Nanobody design against an Amycolatopsis polyketide cyclase/dehydrase and lipid transport protein

Target sequence: MLAEAAGVVPRPPDEVFERLRGWLTAGGHPMRMDVDADRGFVAVQGGWWYRGEYRVTADPAGSRVEHRVVNAAEWGRWGVPLANRFFLGYREKVAAGFAGLLRELGGPE

Starting nanobody, numbered sequentially along the chain: QVQLVESGGGLVQAGGSLRLSCAASGRTFDIDLNGWFRQAPGKEREFVAAILVSDGSTYYADSVKGRFTISRDNAKNTVYLQMNSLKPEDTAVYYCAAFPRILRRGIFFGADYWGQGTQVTVSS

Co-folded model of the target and the binder:
Amino acid sequence: MLAEAAGVVPRPPDEVFERLRGWLTAGGHPMRMDVDADRGFVAVQGGWWYRGEYRVTADPAGSRVEHRVVNAAEWGRWGVPLANRFFLGYREKVAAGFAGLLRELGGPE
Amino acid sequence: QVQLVESGGGLVQAGGSLRLSCAASGRTFDIDLNGWFRQAPGKEREFVAAILVSDGSTYYADSVKGRFTISRDNAKNTVYLQMNSLKPEDTAVYYCAAFPRILRRGIFFGADYWGQGTQVTVSS
Repeated sequence: MLAEAAGVVPRPPDEVFERLRGWLTAGGHPMRMDVDADRGFVAVQGGWWYRGEYRVTADPAGSRVEHRVVNAAEWGRWGVPLANRFFLGYREKVAAGFAGLLRELGGPE
Repeated sequence: QVQLVESGGGLVQAGGSLRLSCAASGRTFDIDLNGWFRQAPGKEREFVAAILVSDGSTYYADSVKGRFTISRDNAKNTVYLQMNSLKPEDTAVYYCAAFPRILRRGIFFGADYWGQGTQVTVSS
């Protein structure tokens, strides 16, 4: 696991999940999407290493959204020197981006 | 969006050299990493080389170290792969890839763009 983040959005879980799916499909580059709506799960996977996983569950204040970034490539494909350089500061970038996503998910349509 | 166009492939004798080019256009200012990958018949696509845009650091698969050199011309948004001492085992379709920064307020880190590929054939 390369990074993780979580937060609460003040909207019902089914609404947050649909908004999240919309955000994940709205972009210039298509990624493979794996969906398990019954578990509030969606993942997007790039053509090399990136897999971003999301889970939406109920929370007393609305919905809890959890995010994980995992390396879908085998370790040897990166090599340790490249991984160390490429992922420097990566967790902070993911946390900042995820905070922005939560604001979008909780904001007006 | 980013468009990638590879060129420079062809047929070459073992021991020979080729230089591949990959010209990028579109929203190229977000690119963080460029890479070359290859896919031989009946095999999965594999990593060959990468270059980080931020500091120019380069990385290679063990099978090509010392023979291949990746470089980037930032002004032209073009990435090169110099392939020396080619072997029949290097025969593959070579793909250029670009890995931009997170595109939408940081919700995607790892979106990727690929060229259509260029064939390299090394005869023994």

All structures and outcomes here are computational predictions about the binding interface, not measurements.

The first candidate makes the change R104->V in the binder's CDR3, where the arginine only grazes target W23, A26 and G27. It ranks about level with the starting design, which remains the baseline. Valine keeps a faint contact with W23, and the arginine seems to contribute little in this pose.

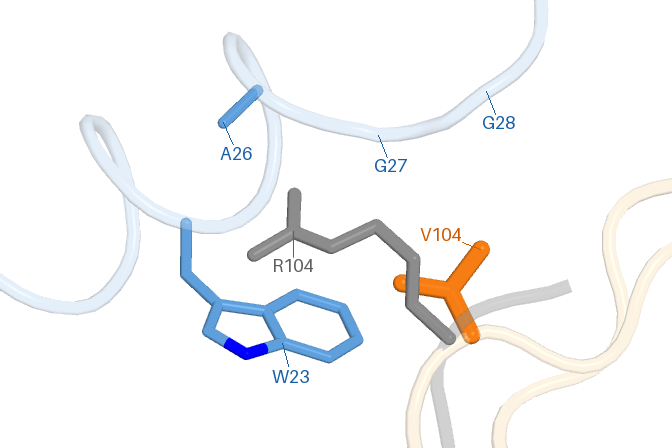
R104->V near target W23, A26 and G27, with the old side chain gray, the new one orange and target residues blue. Each close-up shows one of several predicted models, with close polar atoms joined by dashes; the text goes by what most predictions agree on, which may be fewer bonds.

Next is L33->Q/F108->I. Binder L33, in CDR1, rests against target W48, L82 and F86, while F108 in CDR3 brushes target Y50. The pair is predicted to impair binding and is dropped. No reliable pose emerges. A polar amide on that hydrophobic patch is a plausible cause, though the two changes cannot be separated.

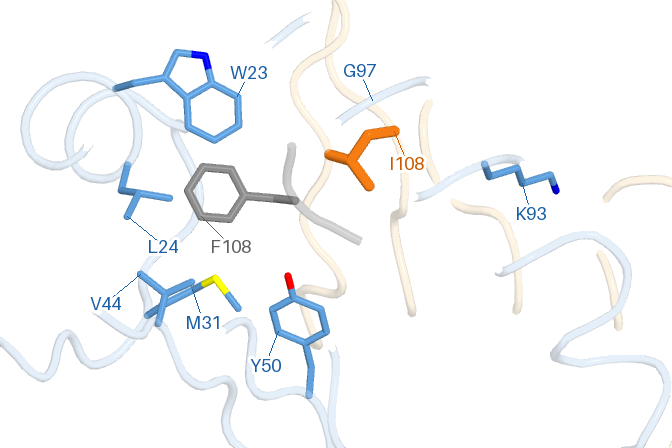
F108->I, with target W23, Y50 and K93 among the residues drawn.

R104->E/F108->W replaces the same lightly engaged arginine and phenylalanine. Predicted binding is essentially unchanged, and the baseline stays. The glutamate finds no lasting partner, while the tryptophan meets target V94 and makes a backbone hydrogen bond to Y50, without net benefit.

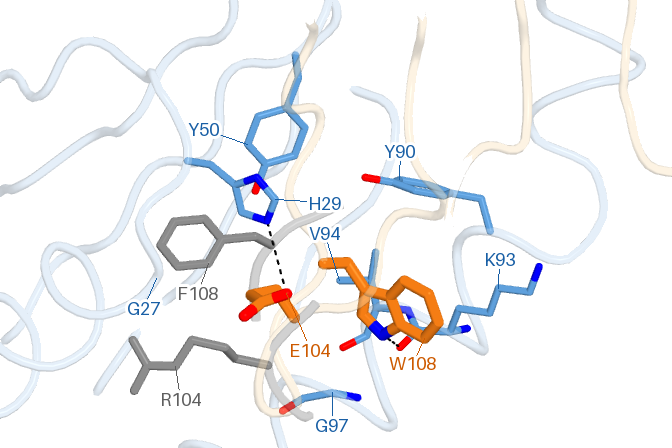
R104->E/F108->W amid target G27, Y50, Y90 and V94.

L33->D/Y59->N/R105->M alters three engaged binder residues: L33 on its hydrophobic patch, CDR2's Y59 against target P81, L82 and R85, and CDR3's R105 in a salt bridge with target E104. The candidate underperforms in silico and is set aside. Its placement is uncertain, but burying a carboxylate, removing a ring and losing a charge pair could each be costly.

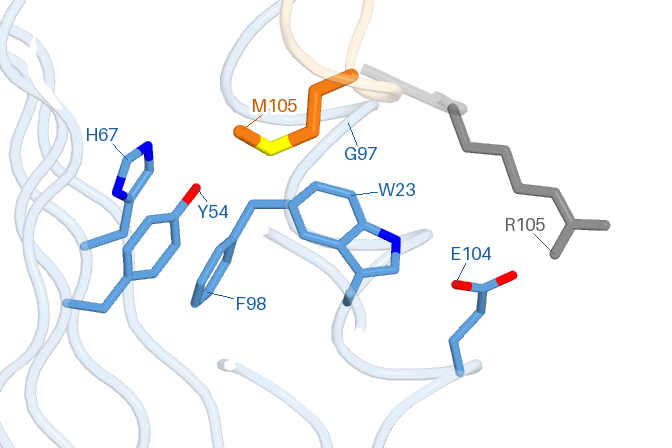
R105->M near target W23, F98 and E104.

F99->Y/R104->S/G110->F lies entirely in CDR3. Binder F99 contacts target W48, R104 is marginal, and G110 just reaches target M31, W49 and Y50. This is a poorer predicted binder than the baseline, so it is not kept. With no dependable pose, I can only suspect that a ring is hard to fit in place of the glycine, or that the added hydroxyl at 99 is unwelcome.

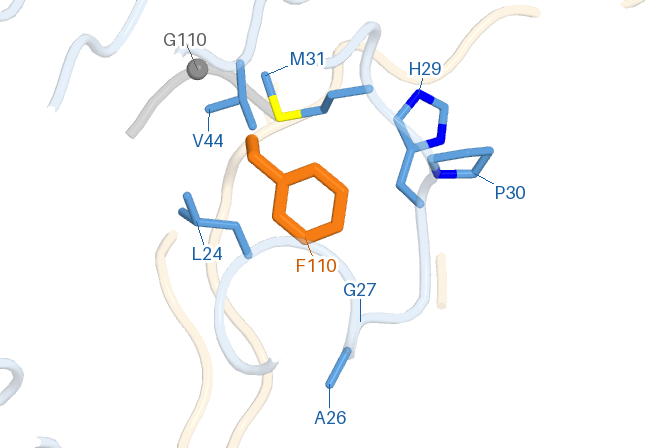
G110->F laid onto the earlier design's pose, near target H29, M31 and V44.

In R105->K/G106->E/Y113->F, the outgoing CDR3 residues are the arginine paired with target E104, a glycine skimming target G97 and F98, and a tyrosine against target H29. The ranking hardly moves, and the baseline holds. Lysine only brushes E104, glutamate has no stable contact, and phenylalanine still meets H29. Neither the salt bridge nor the hydroxyl looks essential, although new contacts from binder F99 and R101 may compensate.

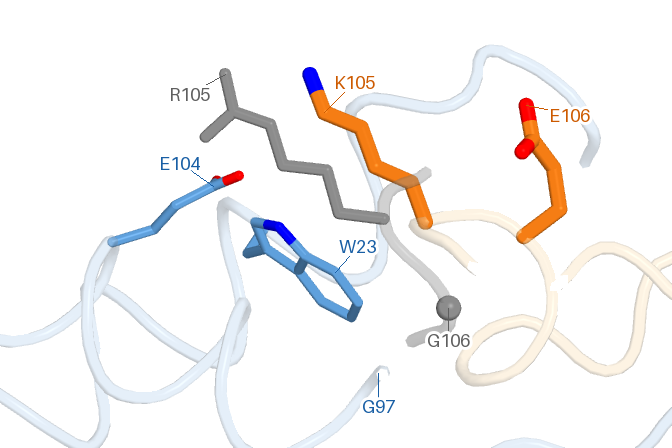
R105->K/G106->E beside target W23, G97 and E104.

T58->P changes a CDR2 residue that has no persistent contact with the target. It is predicted to leave binding much the same and is not adopted. Proline also stays out of the interface, which probably explains the indifference.

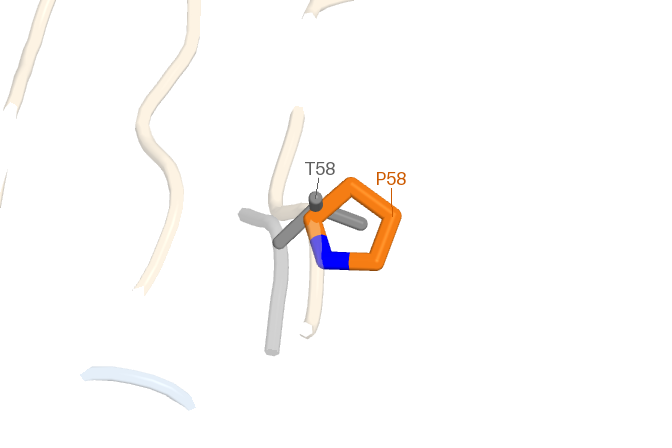
T58->P, with no target residue near enough to draw.

G106->Y puts a large ring in place of the CDR3 glycine near target G97 and F98. The candidate ties with the baseline in silico, which is retained. Tyrosine finds nothing to hold. Binder I107 leaves target W23 and L101 as F108 takes up W23, apparently an even trade.

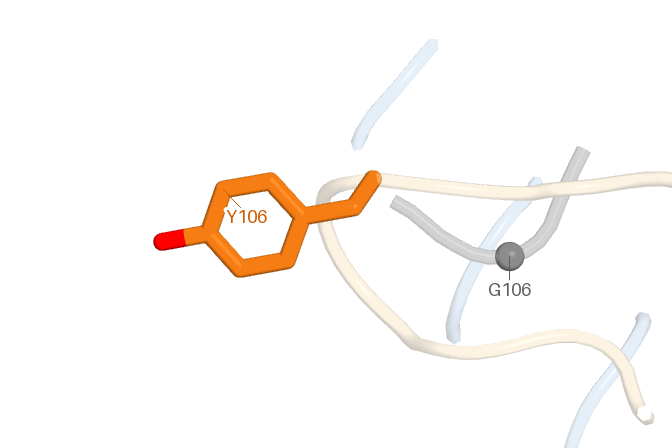
G106->Y with the old binder laid onto the new pose and no target residue close enough to draw.

F99->L/F109->Y changes two CDR3 phenylalanines, the first against target W48 and the second in slight contact with target Y50. This candidate outperforms the baseline in silico and replaces it. Leucine now meets target W48, W49 and F86, and tyrosine lies against Y90 and K93. Binder R101 also loses an unfavorable closeness to the like-charged target K93. Fuller packing and less repulsion could both help, but neither change can be credited alone.

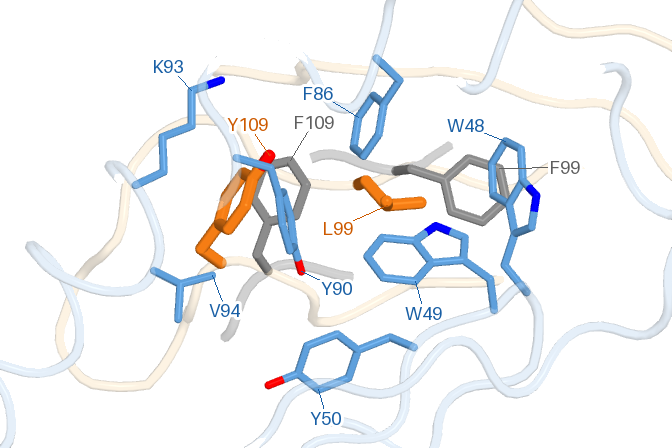
F99->L/F109->Y among target W48, W49, F86, Y90 and K93.

From that baseline comes Y59->I/R105->F/D112->S. Binder Y59 covers target P81 and L82, R105 pairs with target E104, and D112 in CDR3 hydrogen-bonds to the backbone of target G47 and W48. The candidate ranks far worse and is discarded. It cannot be placed with confidence. Since the salt bridge was weakened earlier at no evident cost, I would look first to the lost aspartate or tyrosine, though neither is tested alone.

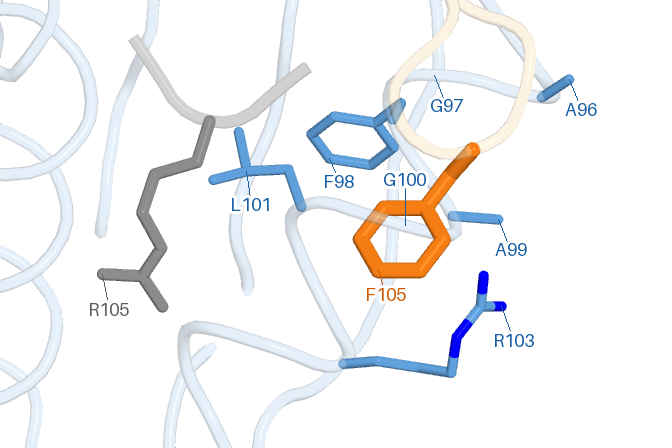
R105->F laid onto the earlier design's pose, near target G97, F98 and L101.

R101->F replaces a CDR3 arginine that by now has no consistent partner on the target. It is predicted to improve binding and is carried forward. The ring settles against target W49, F86 and Y90, and the pose shifts: binder I107 reaches target L24 and F108 reaches K93, while L33 trades W48 for L82. This aromatic cluster likely suits a phenyl ring much better than a charged side chain.

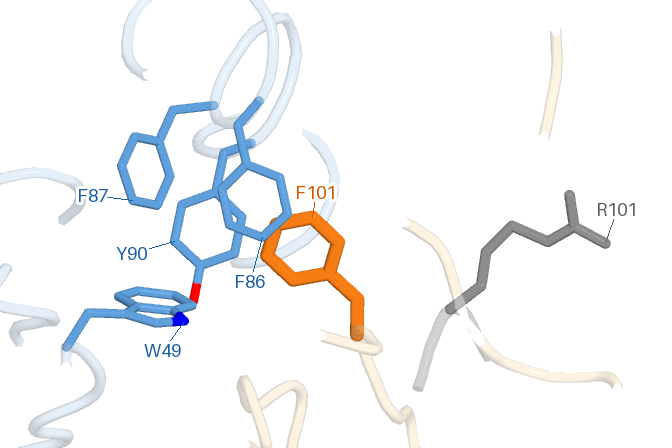
R101->F with target W49, F86, F87 and Y90.

S54->R/A111->D/F108->L follows. Binder S54, in CDR2, grazes target R85, A111 in CDR3 touches target H29, and F108 now lies against target Y90, K93 and V94. The result is a much poorer predicted binder, and the baseline stands. Yet arginine hydrogen-bonds to the backbone of target F86, aspartate bonds to H29 and meets M31, and leucine keeps the phenylalanine's partners. The new charges may cost more in desolvation than they repay, and binder I107 and Y109 lose their contacts with target L24 and Y50.

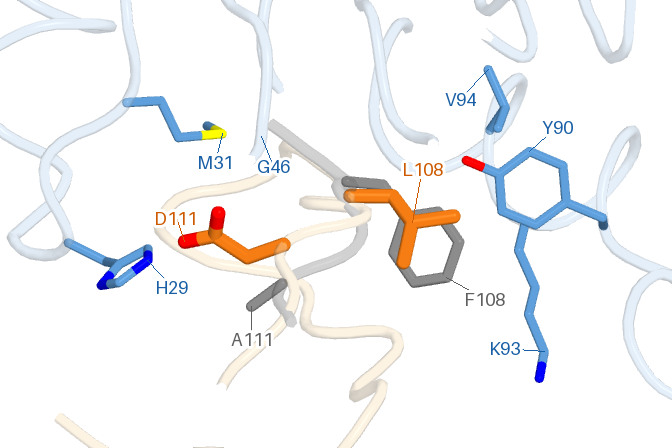
F108->L/A111->D near target H29, M31, Y90 and K93.

R104->V is now tried on the current baseline, in which the arginine rests on target G27. It underperforms by a wide margin in silico and is not kept. Valine only skims target W23 and G27, while binder F108 loses target V94 and Y109 loses Y50. The same change was neutral at the start, so its effect seems to depend on how the rest of CDR3 sits.

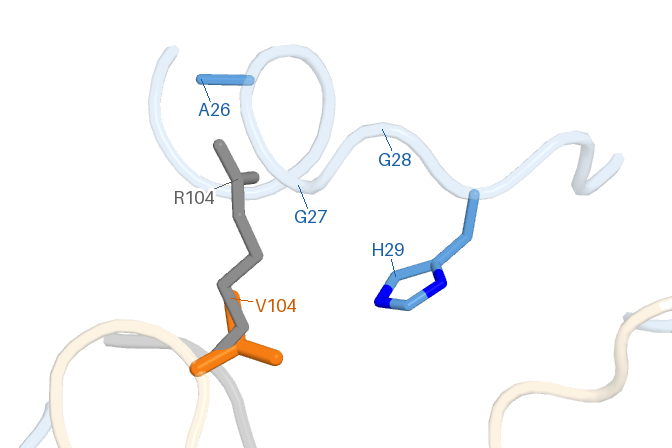
R104->V beside target A26, G27, G28 and H29.

D30->S/R104->V/F108->L combines two changes already seen with one in CDR1. Binder D30 has no regular target contact, R104 rests on target G27, and F108 on target Y90, K93 and V94. The candidate ranks far better and becomes the baseline. Serine stays clear of the target, valine sits against G27, and leucine contacts Y90 and K93 while making a backbone hydrogen bond to Y90. Binder L33 also gains target W78, and framework F37 and E44 reach target G76 and W75. Both CDR3 changes appeared in much poorer candidates, so the gain probably belongs to the combination. The contacts do not reveal what the serine adds.

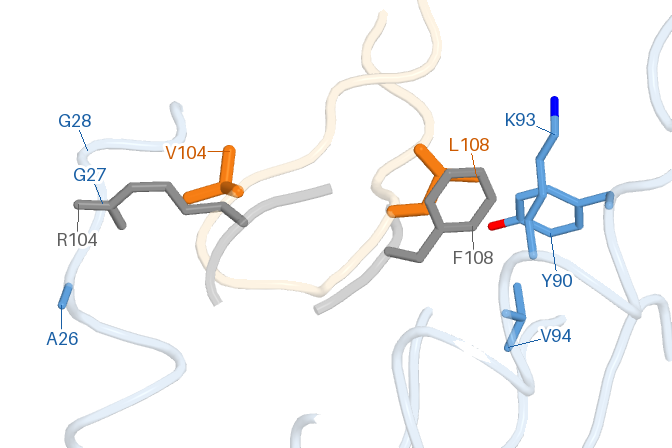
R104->V/F108->L near target G27, Y90, K93 and V94.

Y59->W/R105->N/L108->I alters binder Y59, against target P81 and L82, and L108, with its hold on target Y90. It also replaces R105, which now lies along target W23 and A26 with a backbone hydrogen bond to W23. The changes are predicted to impair binding severely and are dropped. Tryptophan keeps only L82, asparagine disengages, and isoleucine moves to target W23 and Y50. The pose shifts and the framework loses target W75 and G76. Branching close to the backbone at 108 might redirect the loop, but any of the three could be responsible.

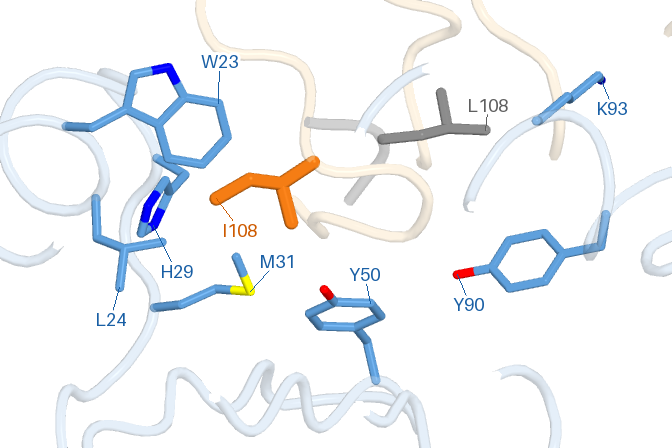
L108->I among target W23, Y50, Y90 and K93.

F101->I replaces the binder ring nestled among target W49, F86, F87 and Y90. It ranks far below the baseline and is not adopted. Isoleucine retains F86 and Y90 but misses W49 and F87, and binder L99 loses F86 too. Hydrophobicity alone seems insufficient here, with the ring's size and flat shape probably needed to fill the site.

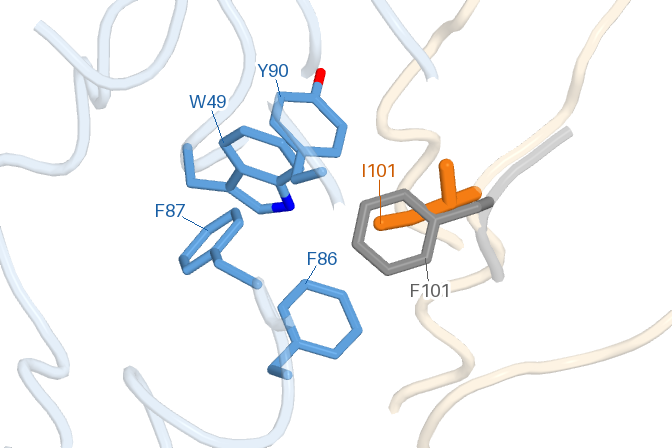
F101->I within the cluster of target W49, F86, F87 and Y90.

The best design overall carries D30->S/F99->L/R101->F/R104->V/F108->L/F109->Y. It is a far better predicted binder than the start, with a confidently modelled interface.

Its sequence is: QVQLVESGGGLVQAGGSLRLSCAASGRTFSIDLNGWFRQAPGKEREFVAAILVSDGSTYYADSVKGRFTISRDNAKNTVYLQMNSLKPEDTAVYYCAALPFILVRGILYGADYWGQGTQVTVSS

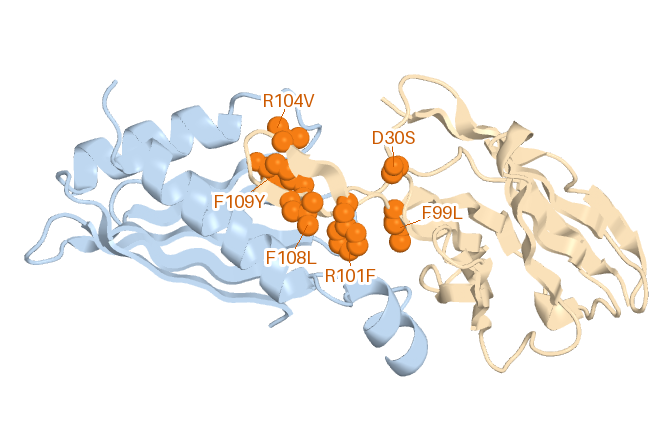
The whole final complex, with the target pale blue, the binder pale orange and side chains that differ from the start as orange spheres.

For this target, the predictions favor broad hydrophobic coverage of the aromatic surface formed by its W48, W49, W78, F86, F87 and Y90. The clearest preference is for phenylalanine at binder position 101, which beats both arginine and isoleucine in single changes. Around it, the best model has leucines at binder 33 and 99 against target W78 and F86, leucine at 108 against target Y90 and K93, and tyrosine at 109 against target H29, M31, V44 and Y50. Valine at binder 104 is favored only in company with L108 and S30.

Further out, binder F47, L52 and Y59 cover target L82, and framework R45 and W114 meet target W75. The modelled polar anchors are binder D55 with target R85, binder D112 with the backbone of target G47 and W48, and backbone hydrogen bonds from binder 45, 105 and 108 to target G76, W23 and Y90.

The predictions argue against polar residues at binder 33, replacing Y59 or D112, bulk at 110 and new charges at 54 and 111, although each warning comes from combined changes. The changes tried at 58 and 106 offer nothing. Changes in CDR3 are best reassessed whenever their neighbors or the pose change.